# Fitting an antibody to a charged face of a KH domain protein

A surface crowded with lysines and glutamates is chemically awkward to bind. Its charged groups are already comfortable in water, so a partner must compensate for any it buries while finding enough nonpolar surface to pack against. That was the problem posed by this largely helical site on a KH domain protein from Candidatus Micrarchaeota, and the binder was an antibody Fv. All structures and binding outcomes here came from computation rather than measurement.

Target sequence: MTEFVKIPIERIKVFVGKDGSTKKKLEKKCNVEFNIDSDGDVELIGDPADIFFARDIVKAIGRGFTPEEALRLLEHDYGLYIIPLKDYAHSEKAITRLKGRVIGEKGKIKYNIEEATDSLISIYGNTIAIIAKIDTMEYAKEAIGMLIDGARHTSVLGYLAKTKREIWEARLKGHN

Starting antibody: VH: QVQLVQSGAEVKKPGSSVKVSCKASGYTFTRHLIHWVRQAPGQGLEWMGWINAREDTSQYNEKFKGRVTITADKSTSTAYMELSSLRSEDTAVYYCARWSFMLNYWGQGTTVTVSS VL: DIQMTQSPSSLSASVGDRVTITCKASQNIYELLAWYQQKPGKAPKSLISSASILQSGVPSRFSGSGSGTDFTLTISSLQPEDFATYFCQQVLLDPLTFGQGTKVEIK

Folding the sequences together gives this model.
């Protein structure tokens, strides 16, 4: 079976790596063959189940995740979600401000979202991408949504503290 | 098991600098901030700043006005705090601690004594 | 800067007593408050994050409550090993400020 995924030209080097070493590693881990051209079109060749996971890994690398980060998607409880910033902002300046709000002062708010929800967040080009477990993905999306909607960082931190408590309480109640 | 092991006690003269190390083990070093906190004799706790080793970014308590520098070495899983232009009031126990919506694991502390 | 005020600054209690320590923030910190225990010559030990989340290995006799500006640490039945100084800390805004501490002593 064959499928195509396009990545930005600027991400080709990250996908391929020195002497193709990254691509070979990804092929082995994903059990698929990758063929990439100079326009960033990635052909995936393999079994449908393997292509299903490999597709999102290629997309994640295209959205600014390192190959090591993207490989988290091989764990079947993890998923990728991509937020297109053009849905929320009408100019390059507005998009840059949204990106800055999600990063926070020296990356602190992004770090706290990642830590609270066990997620990885990539801010690249006109997208914010999330790698998270299916059951915590919605918490990460909500925190980022609050930032996009103009919530103060202190309010988002309050939400994240509440989120950690809800997970903790569910663990006490449900795992017994 | 999470451990933070700090360098040994130091005696310093006013005007000099001290650099305290904090070696982390038992967790992925880059997933958690390292904070620095000090405690003068008989006093409370004072927050100094943090390092994000993944992003190589730091934030400092403005009280120290550029006298503090916090760094990290990912290859050794070690954070460092350097305090320059030492004064007698900098005599304290200096702690590193790991961040998870609180300082959940602490180093053993490093006593820095500043005297002539 | 957010100021954190603990009360009392010290208290005397007997083994088995219920002990309550309060911490007041100078502005709303939501639930972004931590509690620590410190014995003489030792590093602080984590007790409670996010106002009420008990840390691993902390006995269930410790509990925390509150939100906004007013927070409470409770020890339901004081044990000999609980004689220590307790600190709160706000973790909302840099600089992350601590309370002055509450010393719990043997009566």
């Amino acid at each position: 079976m064959t499928e195509f995924v396009k990545i930005p030209i600027e991400r080709i080097k990250v996908f391929v790596g020195k002497d193709g070493s990254t691509k070979k590693k990804l092929e082995k881990k994903c059990n698929v063959e990758f063929n990439i051209d100079s326009d960033g079109d990635v052909e995936l060749i393999g079994d449908p189940a393997d292509i299903f996971f490999a597709r999102d890994i290629v997309k994640a690398i295209g959205r600014g995740f390192t190959p090591e980060e993207a490989l988290r998607l091989l764990e079947h409880d993890y998923g990728l979600y991509i937020i297109p910033l053009k849905d929320y902002a009408h100019s390059e300046k507005a998009i840059t401000r949204l990106k800055g709000r999600v990063i926070g002062e020296k990356g602190k708010i992004k770090y706290n979202i990642e830590e609270a929800t066990d997620s990885l967040i990539s801010i690249y080009g006109n997208t914010i991408a999330i790698i998270a477990k299916i059951d915590t993905m919605e918490y990460a999306k909500e925190a980022i949504g609050m930032l996009i909607d103009g919530a103060r960082h202190t309010s988002v931190l309050g939400y994240l503290a509440k989120t950690k408590r809800e997970i903790w309480e569910a663990r006490l109640k449900g795992h017994n | 098991q999470v451990q933070l092991v700090q360098s040994g006690a130091e005696v310093k003269k006013p005007g000099s600098s001290v650099k305290v190390s904090c070696k982390a083990s038992g967790y992925t070093f880059t997933r958690h901030l390292i904070h620095w906190v000090r405690q003068a004799p008989g006093q409370g706790l004072e927050w100094m700043g943090w390092i994000n080793a993944r992003e190589d970014t730091s934030q400092y308590n403005e009280k120290f006005k550029g006298r503090v520098t916090i760094t990290a070495d990912k290859s050794t899983s070690t954070a460092y705090m350097e305090l320059s232009s030492l004064r007698s009031e900098d005599t304290a126990v200096y702690y590193c601690a790991r961040w998870s919506f609180m300082l959940n694991y602490w180093g053993q502390g490093t006593t820095v004594t500043v005297s002539s | 800067d957010i100021q954190m005020t603990q009360s009392p600054s010290s208290l005397s209690a007997s083994v088995g007593d219920r002990v309550t320590i309060t911490c007041k923030a100078s502005q709303n910190i939501y639930e972004l408050l931590a509690w620590y225990q410190q014995k003489p010559g030792k590093a602080p030990k984590s007790l409670i994050s996010s106002a009420s989340i008990l840390q691993s290995g902390v006995p269930s006799r410790f509990s925390g409550s509150g939100s906004g500006t007013d927070f409470t640490l409770t020890i339901s039945s004081l044990q000999p090993e609980d004689f220590a100084t307790y600190f709160c800390q706000q973790v909302l805004l840099d600089p992350l400020t601590f309370g002055q501490g509450t010393k719990v002593e043997i009566k």

Antibody residues carry H: or L: for the heavy or light chain, target residues have no prefix, and numbering is sequential along each chain. Each variant was compared with the parent sequence, the best design up to that point.

## 1. H:Leu33

The first mutation was H:leucine 33 to tyrosine, in CDR-H1. The leucine packed against Tyr111 and made a backbone hydrogen bond to it. The change was predicted to be tolerated, with no real gain, and the parent sequence stayed. The tyrosine still packed on Tyr111 but lacked the hydrogen bond, suggesting room for a larger neutral side chain but little reward for it.

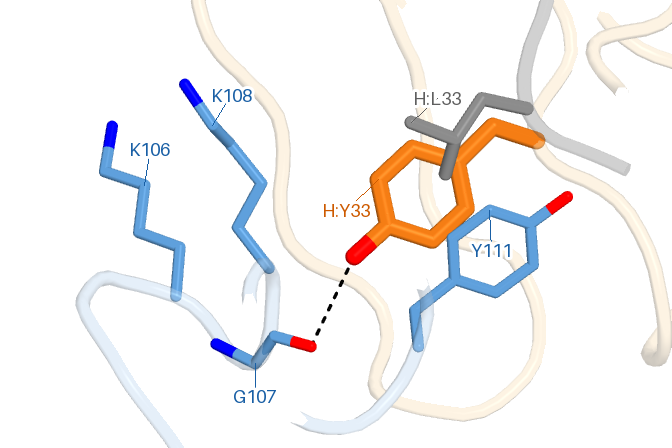
H:leucine 33 to tyrosine is shown near Lys108 and Tyr111, with the old side chain gray, the new one orange and target residues blue. The close-ups each come from a single predicted structure, whose polar contacts are dashed; some don't hold up in repeat predictions, and the text doesn't count them.

## 2. L:Leu32

In CDR-L1, L:leucine 32 to phenylalanine altered a residue resting on Leu157 and Ala161. The calculation strongly disfavored it. No reliable bound arrangement emerged; plausibly, this small nonpolar patch on a helix could not accommodate a rigid ring.

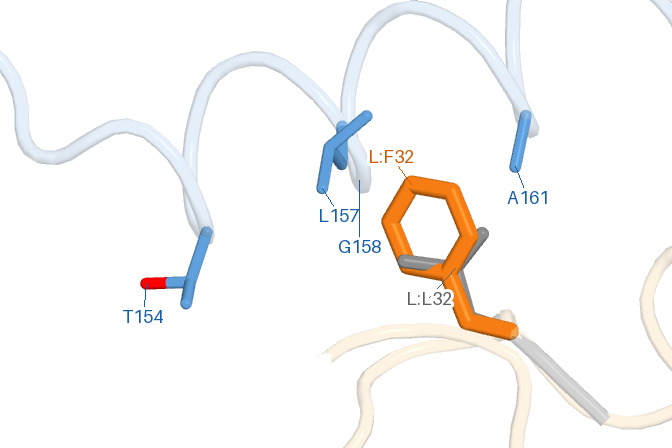
L:leucine 32 to phenylalanine is overlaid on the parent pose beside Leu157 and Ala161.

## 3. L:Asp94

The mutation L:aspartate 94 to leucine replaced the CDR-L3 residue that formed a salt bridge with Lys108. This variant was predicted to bind far more weakly, and its position on the target was uncertain. Leucine cannot pair with a charge, so the lysine may have been left uncompensated.

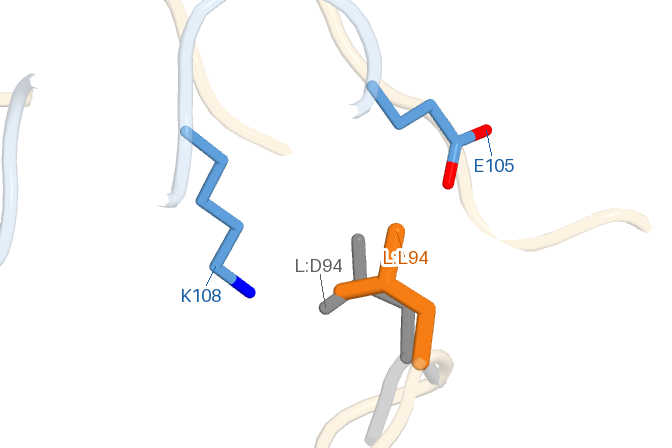
L:aspartate 94 to leucine is overlaid on the parent pose near Glu105 and Lys108.

## 4. H:Leu33

Next came H:leucine 33 to lysine, again at the residue that packed and hydrogen-bonded against Tyr111. It was predicted to be severely damaging, and the model settled on no dependable complex. A positive charge was probably unwelcome at a packing position so near Lys108.

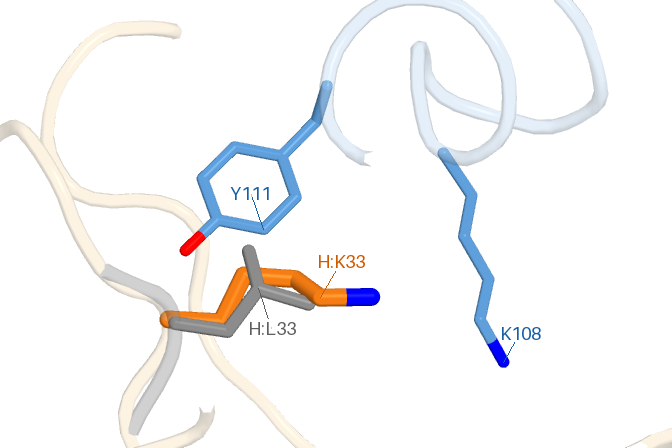
H:leucine 33 to lysine is overlaid on the parent pose beside Lys108 and Tyr111.

## 5. H:Arg54 and L:Ile53

This variant combined H:arginine 54 to histidine with L:isoleucine 53 to aspartate. The CDR-H2 arginine formed a salt bridge with Glu114, despite lying near Lys110, and the CDR-L2 isoleucine packed on Lys164, Arg165 and Trp168.

The pair was heavily disfavored by the calculation and gave no trustworthy pose. Losing the salt bridge could have been responsible, as could putting a carboxylate against tryptophan and the hydrocarbon stems of the basic residues.

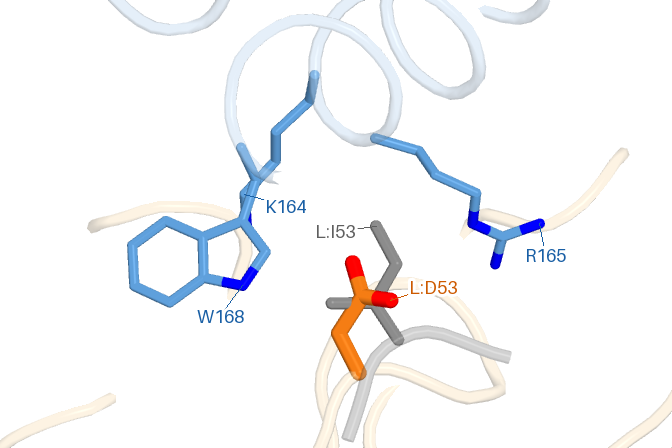
L:isoleucine 53 to aspartate is shown with Lys164, Arg165 and Trp168.

## 6. H:Ser58 and H:Met102

H:serine 58 to glutamate, in CDR-H2, was paired with H:methionine 102 to isoleucine, in CDR-H3. The serine made a backbone hydrogen bond to Lys106, while the methionine had no consistent target contact.

The variant was predicted to bind more tightly and became the parent sequence. The glutamate kept the backbone bond and the isoleucine made no lasting contact, so the contacts did not explain the gain. Extra negative charge near a lysine-rich stretch may have helped, but neither mutation was tested alone.

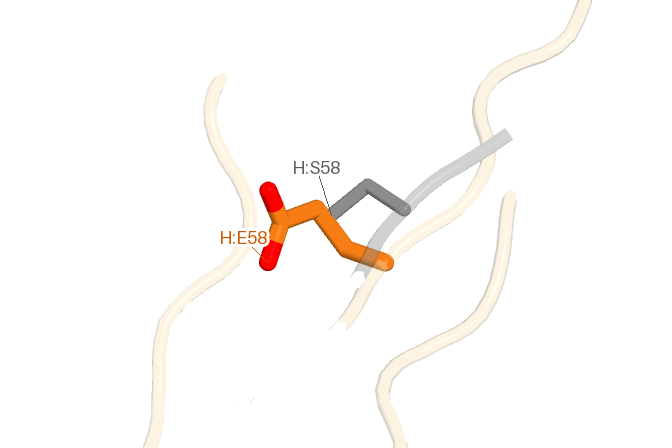
H:serine 58 to glutamate is shown, with no target residue close enough to draw.

## 7. L:Leu96

L:leucine 96 to isoleucine changed a CDR-L3 residue that did not consistently reach the target. The calculation disfavored it. The isoleucine also stayed out of contact, but H:Trp99 gained a backbone hydrogen bond to Tyr111 and L:Ile53 lost its packing on Lys164. Moving the side-chain branch may have subtly shifted how the Fv sat.

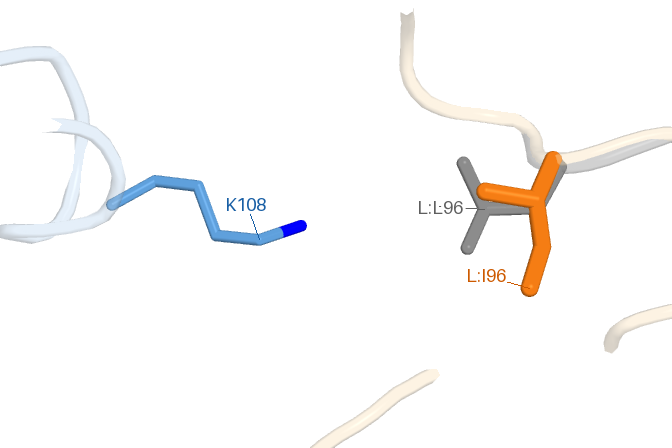
L:leucine 96 to isoleucine is shown with Lys108.

## 8. H:Leu33 and L:Asp94

H:leucine 33 to threonine and L:aspartate 94 to serine shortened the residues that met Tyr111 and Lys108, respectively. Much weaker binding was predicted, with no convincing placement of the antibody. Serine, like leucine earlier, could not supply the salt bridge, and threonine offered less packing surface. Either could have accounted for the loss.

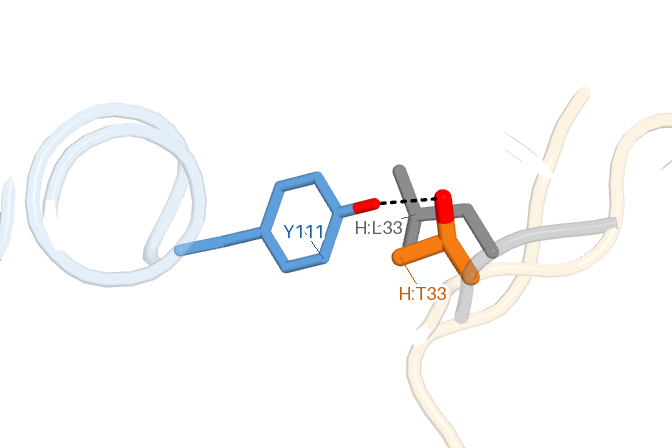
H:leucine 33 to threonine is shown beside Tyr111.

## 9. H:Phe101 and L:Tyr30

Two aromatic residues changed in H:phenylalanine 101 to tyrosine and L:tyrosine 30 to asparagine. The CDR-H3 phenylalanine nestled among Asn112, Glu115, Ala116 and Lys164, and the CDR-L1 tyrosine lay over Thr154, Ser155 and Gly158.

The combination was predicted to be very damaging, leaving the binding mode unresolved. An added hydroxyl may have fitted poorly in the first site, or asparagine may have been too small to cover the second.

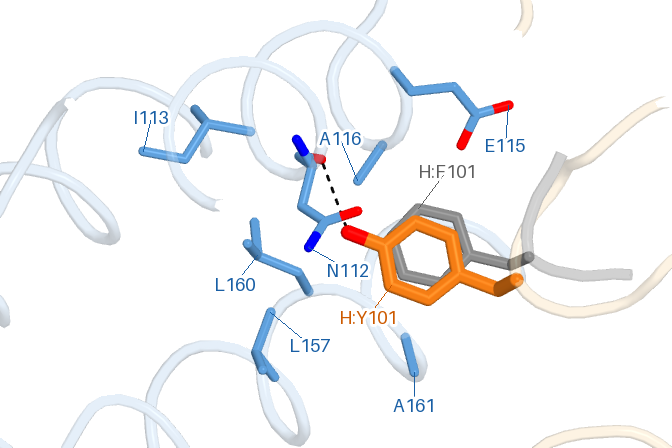
H:phenylalanine 101 to tyrosine is shown among Asn112, Glu115, Ala116 and Leu160.

## 10. H:Trp50 and L:Ile53

H:tryptophan 50 to histidine accompanied L:isoleucine 53 to valine. The CDR-H2 tryptophan only grazed Lys106 in this parent, whereas the isoleucine packed on Lys164, Arg165 and Trp168.

The calculation disfavored the variant by a wide margin and yielded no credible complex. Both mutations reduced nonpolar bulk, perhaps leaving gaps at the interface or within the Fv, although their effects could not be separated.

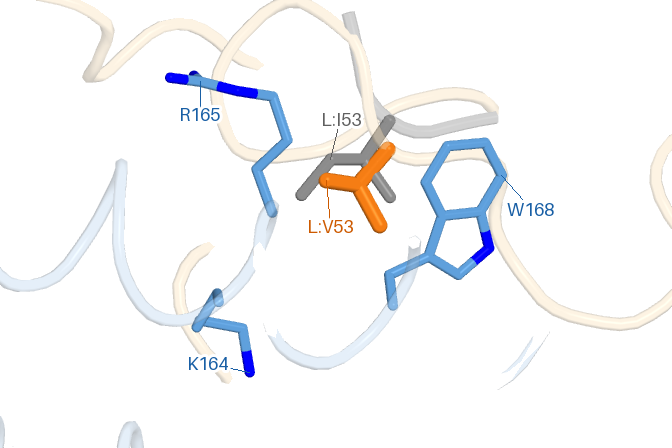
L:isoleucine 53 to valine is shown with Lys164, Arg165 and Trp168.

## 11. L:Leu93

L:leucine 93 to lysine replaced a CDR-L3 residue that brushed Thr154. The variant was predicted to bind more weakly. The lysine found no stable partner, although H:Trp50 now packed on Lys106 and H:Gln59 hydrogen-bonded to Glu105. Losing a small nonpolar contact, or adding positive charge near a basic surface, may have outweighed those gains.

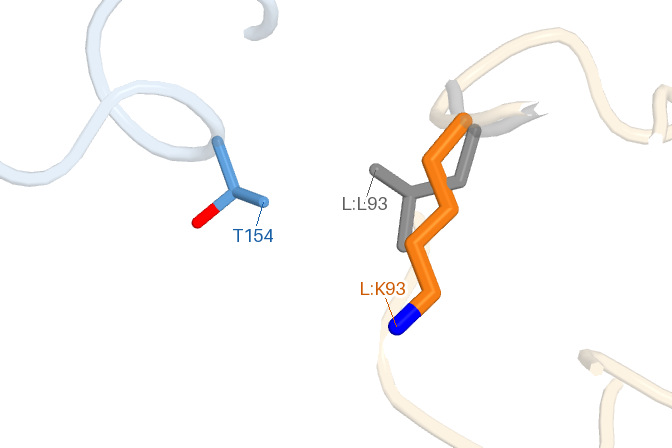
L:leucine 93 to lysine is shown near Thr154.

## 12. H:Asn52

In CDR-H2, H:asparagine 52 to aspartate altered a residue in only glancing contact with Tyr111. It was predicted to be highly damaging, and no well-defined pose remained. So slight a contact hardly explained this. Aspartate has nearly the same shape, so burial of its charge or loss of a hydrogen-bond donor supporting the loop was a possible cause.

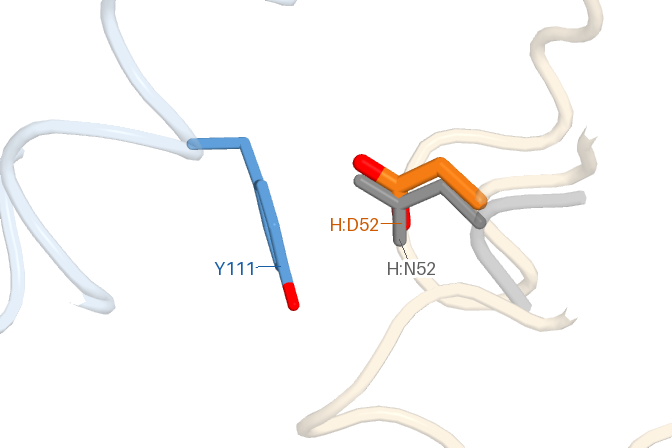
H:asparagine 52 to aspartate is shown beside Tyr111.

## 13. H:His32 and H:Trp50

This variant carried H:histidine 32 to tryptophan and H:tryptophan 50 to tyrosine. The CDR-H1 histidine hydrogen-bonded to Glu115, and the original tryptophan lightly touched Lys106.

Together they were disfavored by the calculation. H:Trp32 packed on Glu115 without the hydrogen bond, and H:Tyr50 just reached Lys108. The lost polar contact or the smaller ring at H:50 could have been the cost.

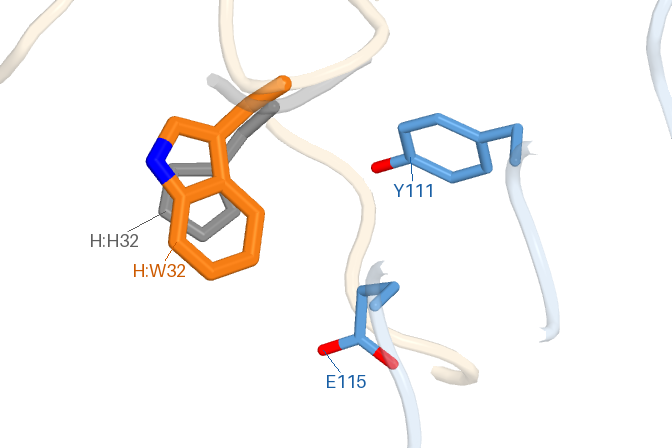
H:histidine 32 to tryptophan is shown with Tyr111 and Glu115.

## 14. H:Thr57

H:threonine 57 to valine exchanged a hydroxyl for a methyl group at a CDR-H2 position then in marginal contact with Lys106. The mutation was predicted to be advantageous and was carried into the parent sequence. Valine packed properly against Lys106, probably because the lysine's methylene chain suited a nonpolar neighbor.

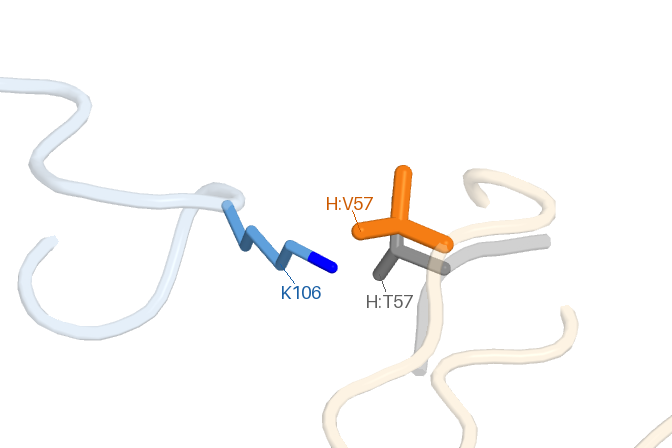
H:threonine 57 to valine is shown beside Lys106.

## 15. H:Ser100 and H:Leu103

CDR-H3 received H:serine 100 to aspartate and H:leucine 103 to glutamate. The serine packed on Glu115 and hydrogen-bonded to it, while the leucine had no persistent target contact.

The calculation favored the pair, and both entered the parent sequence. H:Asp100 packed on Glu115 despite their like charges, and H:Glu103 made no regular contact. H:Phe101 gained a backbone hydrogen bond to Glu115, and H:Leu33 and H:Trp50 gained packing on Lys108. Meanwhile, H:His32 lost its bond to Glu115 and L:Ile53 its contact with Lys164. A resettled loop or better overall charge balance may have been responsible, but neither mutation could be credited individually.

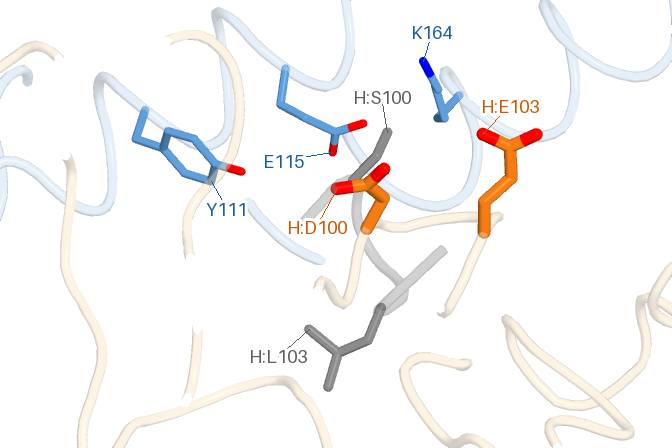
H:serine 100 to aspartate and H:leucine 103 to glutamate are shown with Tyr111, Glu115 and Lys164.

## 16. H:Leu33 and L:Leu93

H:leucine 33 to arginine was combined with L:leucine 93 to glutamine. The first leucine now packed on Lys108 and Tyr111, with a backbone hydrogen bond to the latter, and the second packed on Thr154.

Weaker binding was predicted. The arginine kept the Tyr111 contacts but lost Lys108, and the glutamine scarcely met Thr154. Both changes were consistent with a preference for nonpolar side chains at these positions, though their shares were unknown.

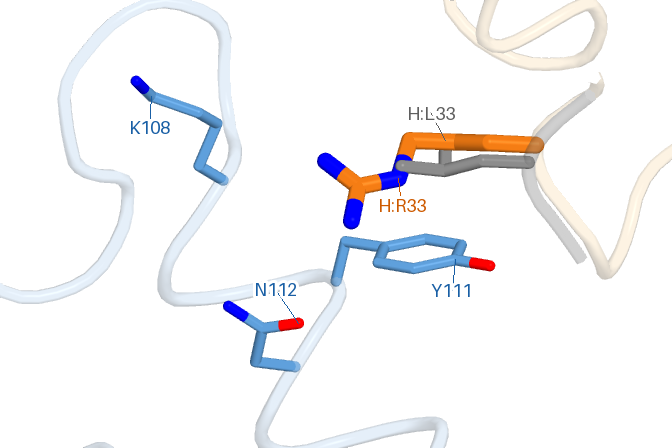
H:leucine 33 to arginine is shown with Lys108, Tyr111 and Asn112.

## 17. H:Glu55 and L:Tyr30

H:glutamate 55 to lysine came with L:tyrosine 30 to threonine. The CDR-H2 glutamate formed a salt bridge with Lys110, while the tyrosine covered Thr154, Ser155 and Gly158 and hydrogen-bonded to Ser155.

This variant was predicted to bind much more weakly. H:Lys55 put a like charge beside Lys110, and L:Thr30 reached only Gly158. H:Phe101 also lost its backbone bond to Glu115, and L:Glu31 lost both its packing on Ala161 and its salt bridge with Arg165. Repulsion and reduced coverage may both have contributed.

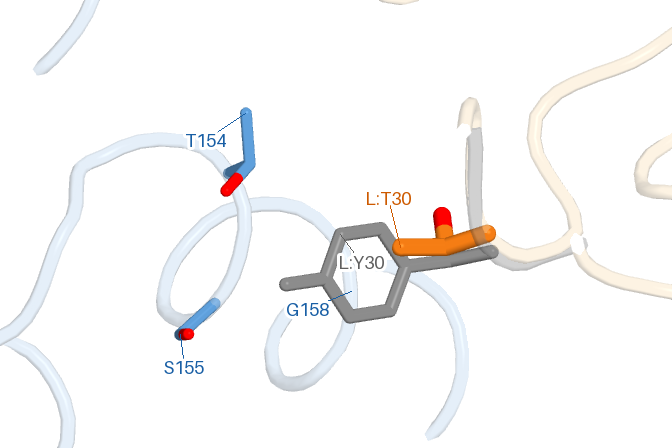
L:tyrosine 30 to threonine is shown with Thr154, Ser155 and Gly158.

## The resulting design

Variant 15 was the best overall, with a confidently modelled interface and far tighter predicted binding than the starting antibody. It carried H:Val57, H:Glu58, H:Asp100, H:Ile102 and H:Glu103, and in this model H:Ile102 packed on Lys164 and Trp168.

Final antibody: VH: QVQLVQSGAEVKKPGSSVKVSCKASGYTFTRHLIHWVRQAPGQGLEWMGWINAREDVEQYNEKFKGRVTITADKSTSTAYMELSSLRSEDTAVYYCARWDFIENYWGQGTTVTVSS VL: DIQMTQSPSSLSASVGDRVTITCKASQNIYELLAWYQQKPGKAPKSLISSASILQSGVPSRFSGSGSGTDFTLTISSLQPEDFATYFCQQVLLDPLTFGQGTKVEIK

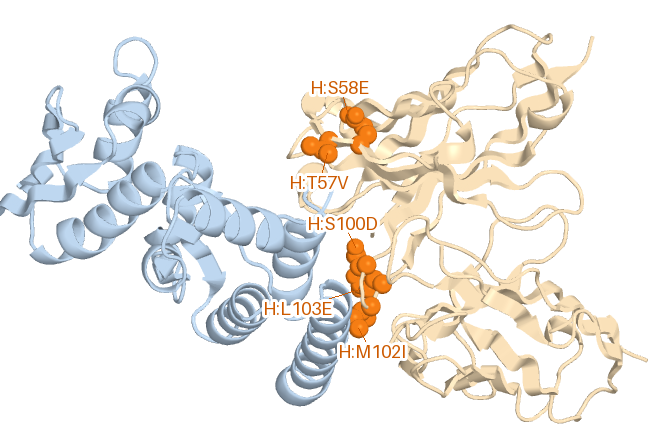
The final complex is shown with the target pale blue, the antibody pale orange and the side chains that differ from the start as orange spheres.

## What the predictions favored at this site

The favored interface paired the target's charges with opposite ones. L:Asp94 met Lys108, H:Glu55 met Lys110 and L:Glu31 met Arg165, while H:Arg54 engaged Glu69 and Glu114 and H:Arg31 engaged Asp118. Only the acid at L:94 was tested in isolation.

Between these pairs, the predictions favored well-fitted packing groups: leucine or tyrosine at H:33 against Tyr111, valine at H:57 against Lys106, and leucines at L:32, L:92 and L:93 over Thr154, Leu157 and Ala161. H:Phe101 lay between two helices, H:Trp50 covered Lys106 and Lys108, L:Tyr30 spread over Ser155 and Gly158, and L:Ile53 rested on Arg165 and Trp168. The case for keeping these last four came from their contacts and from paired mutations.

The calculations argued against positive charge at H:33 or L:93, a phenyl ring at L:32, isoleucine at L:96 and removal of the acid at L:94. Added acids appeared in favored variants at H:58, H:100 and H:103, but aspartate at H:52 was strongly disfavored, so negative charge was predicted to suit only some positions, even on this lysine-rich face.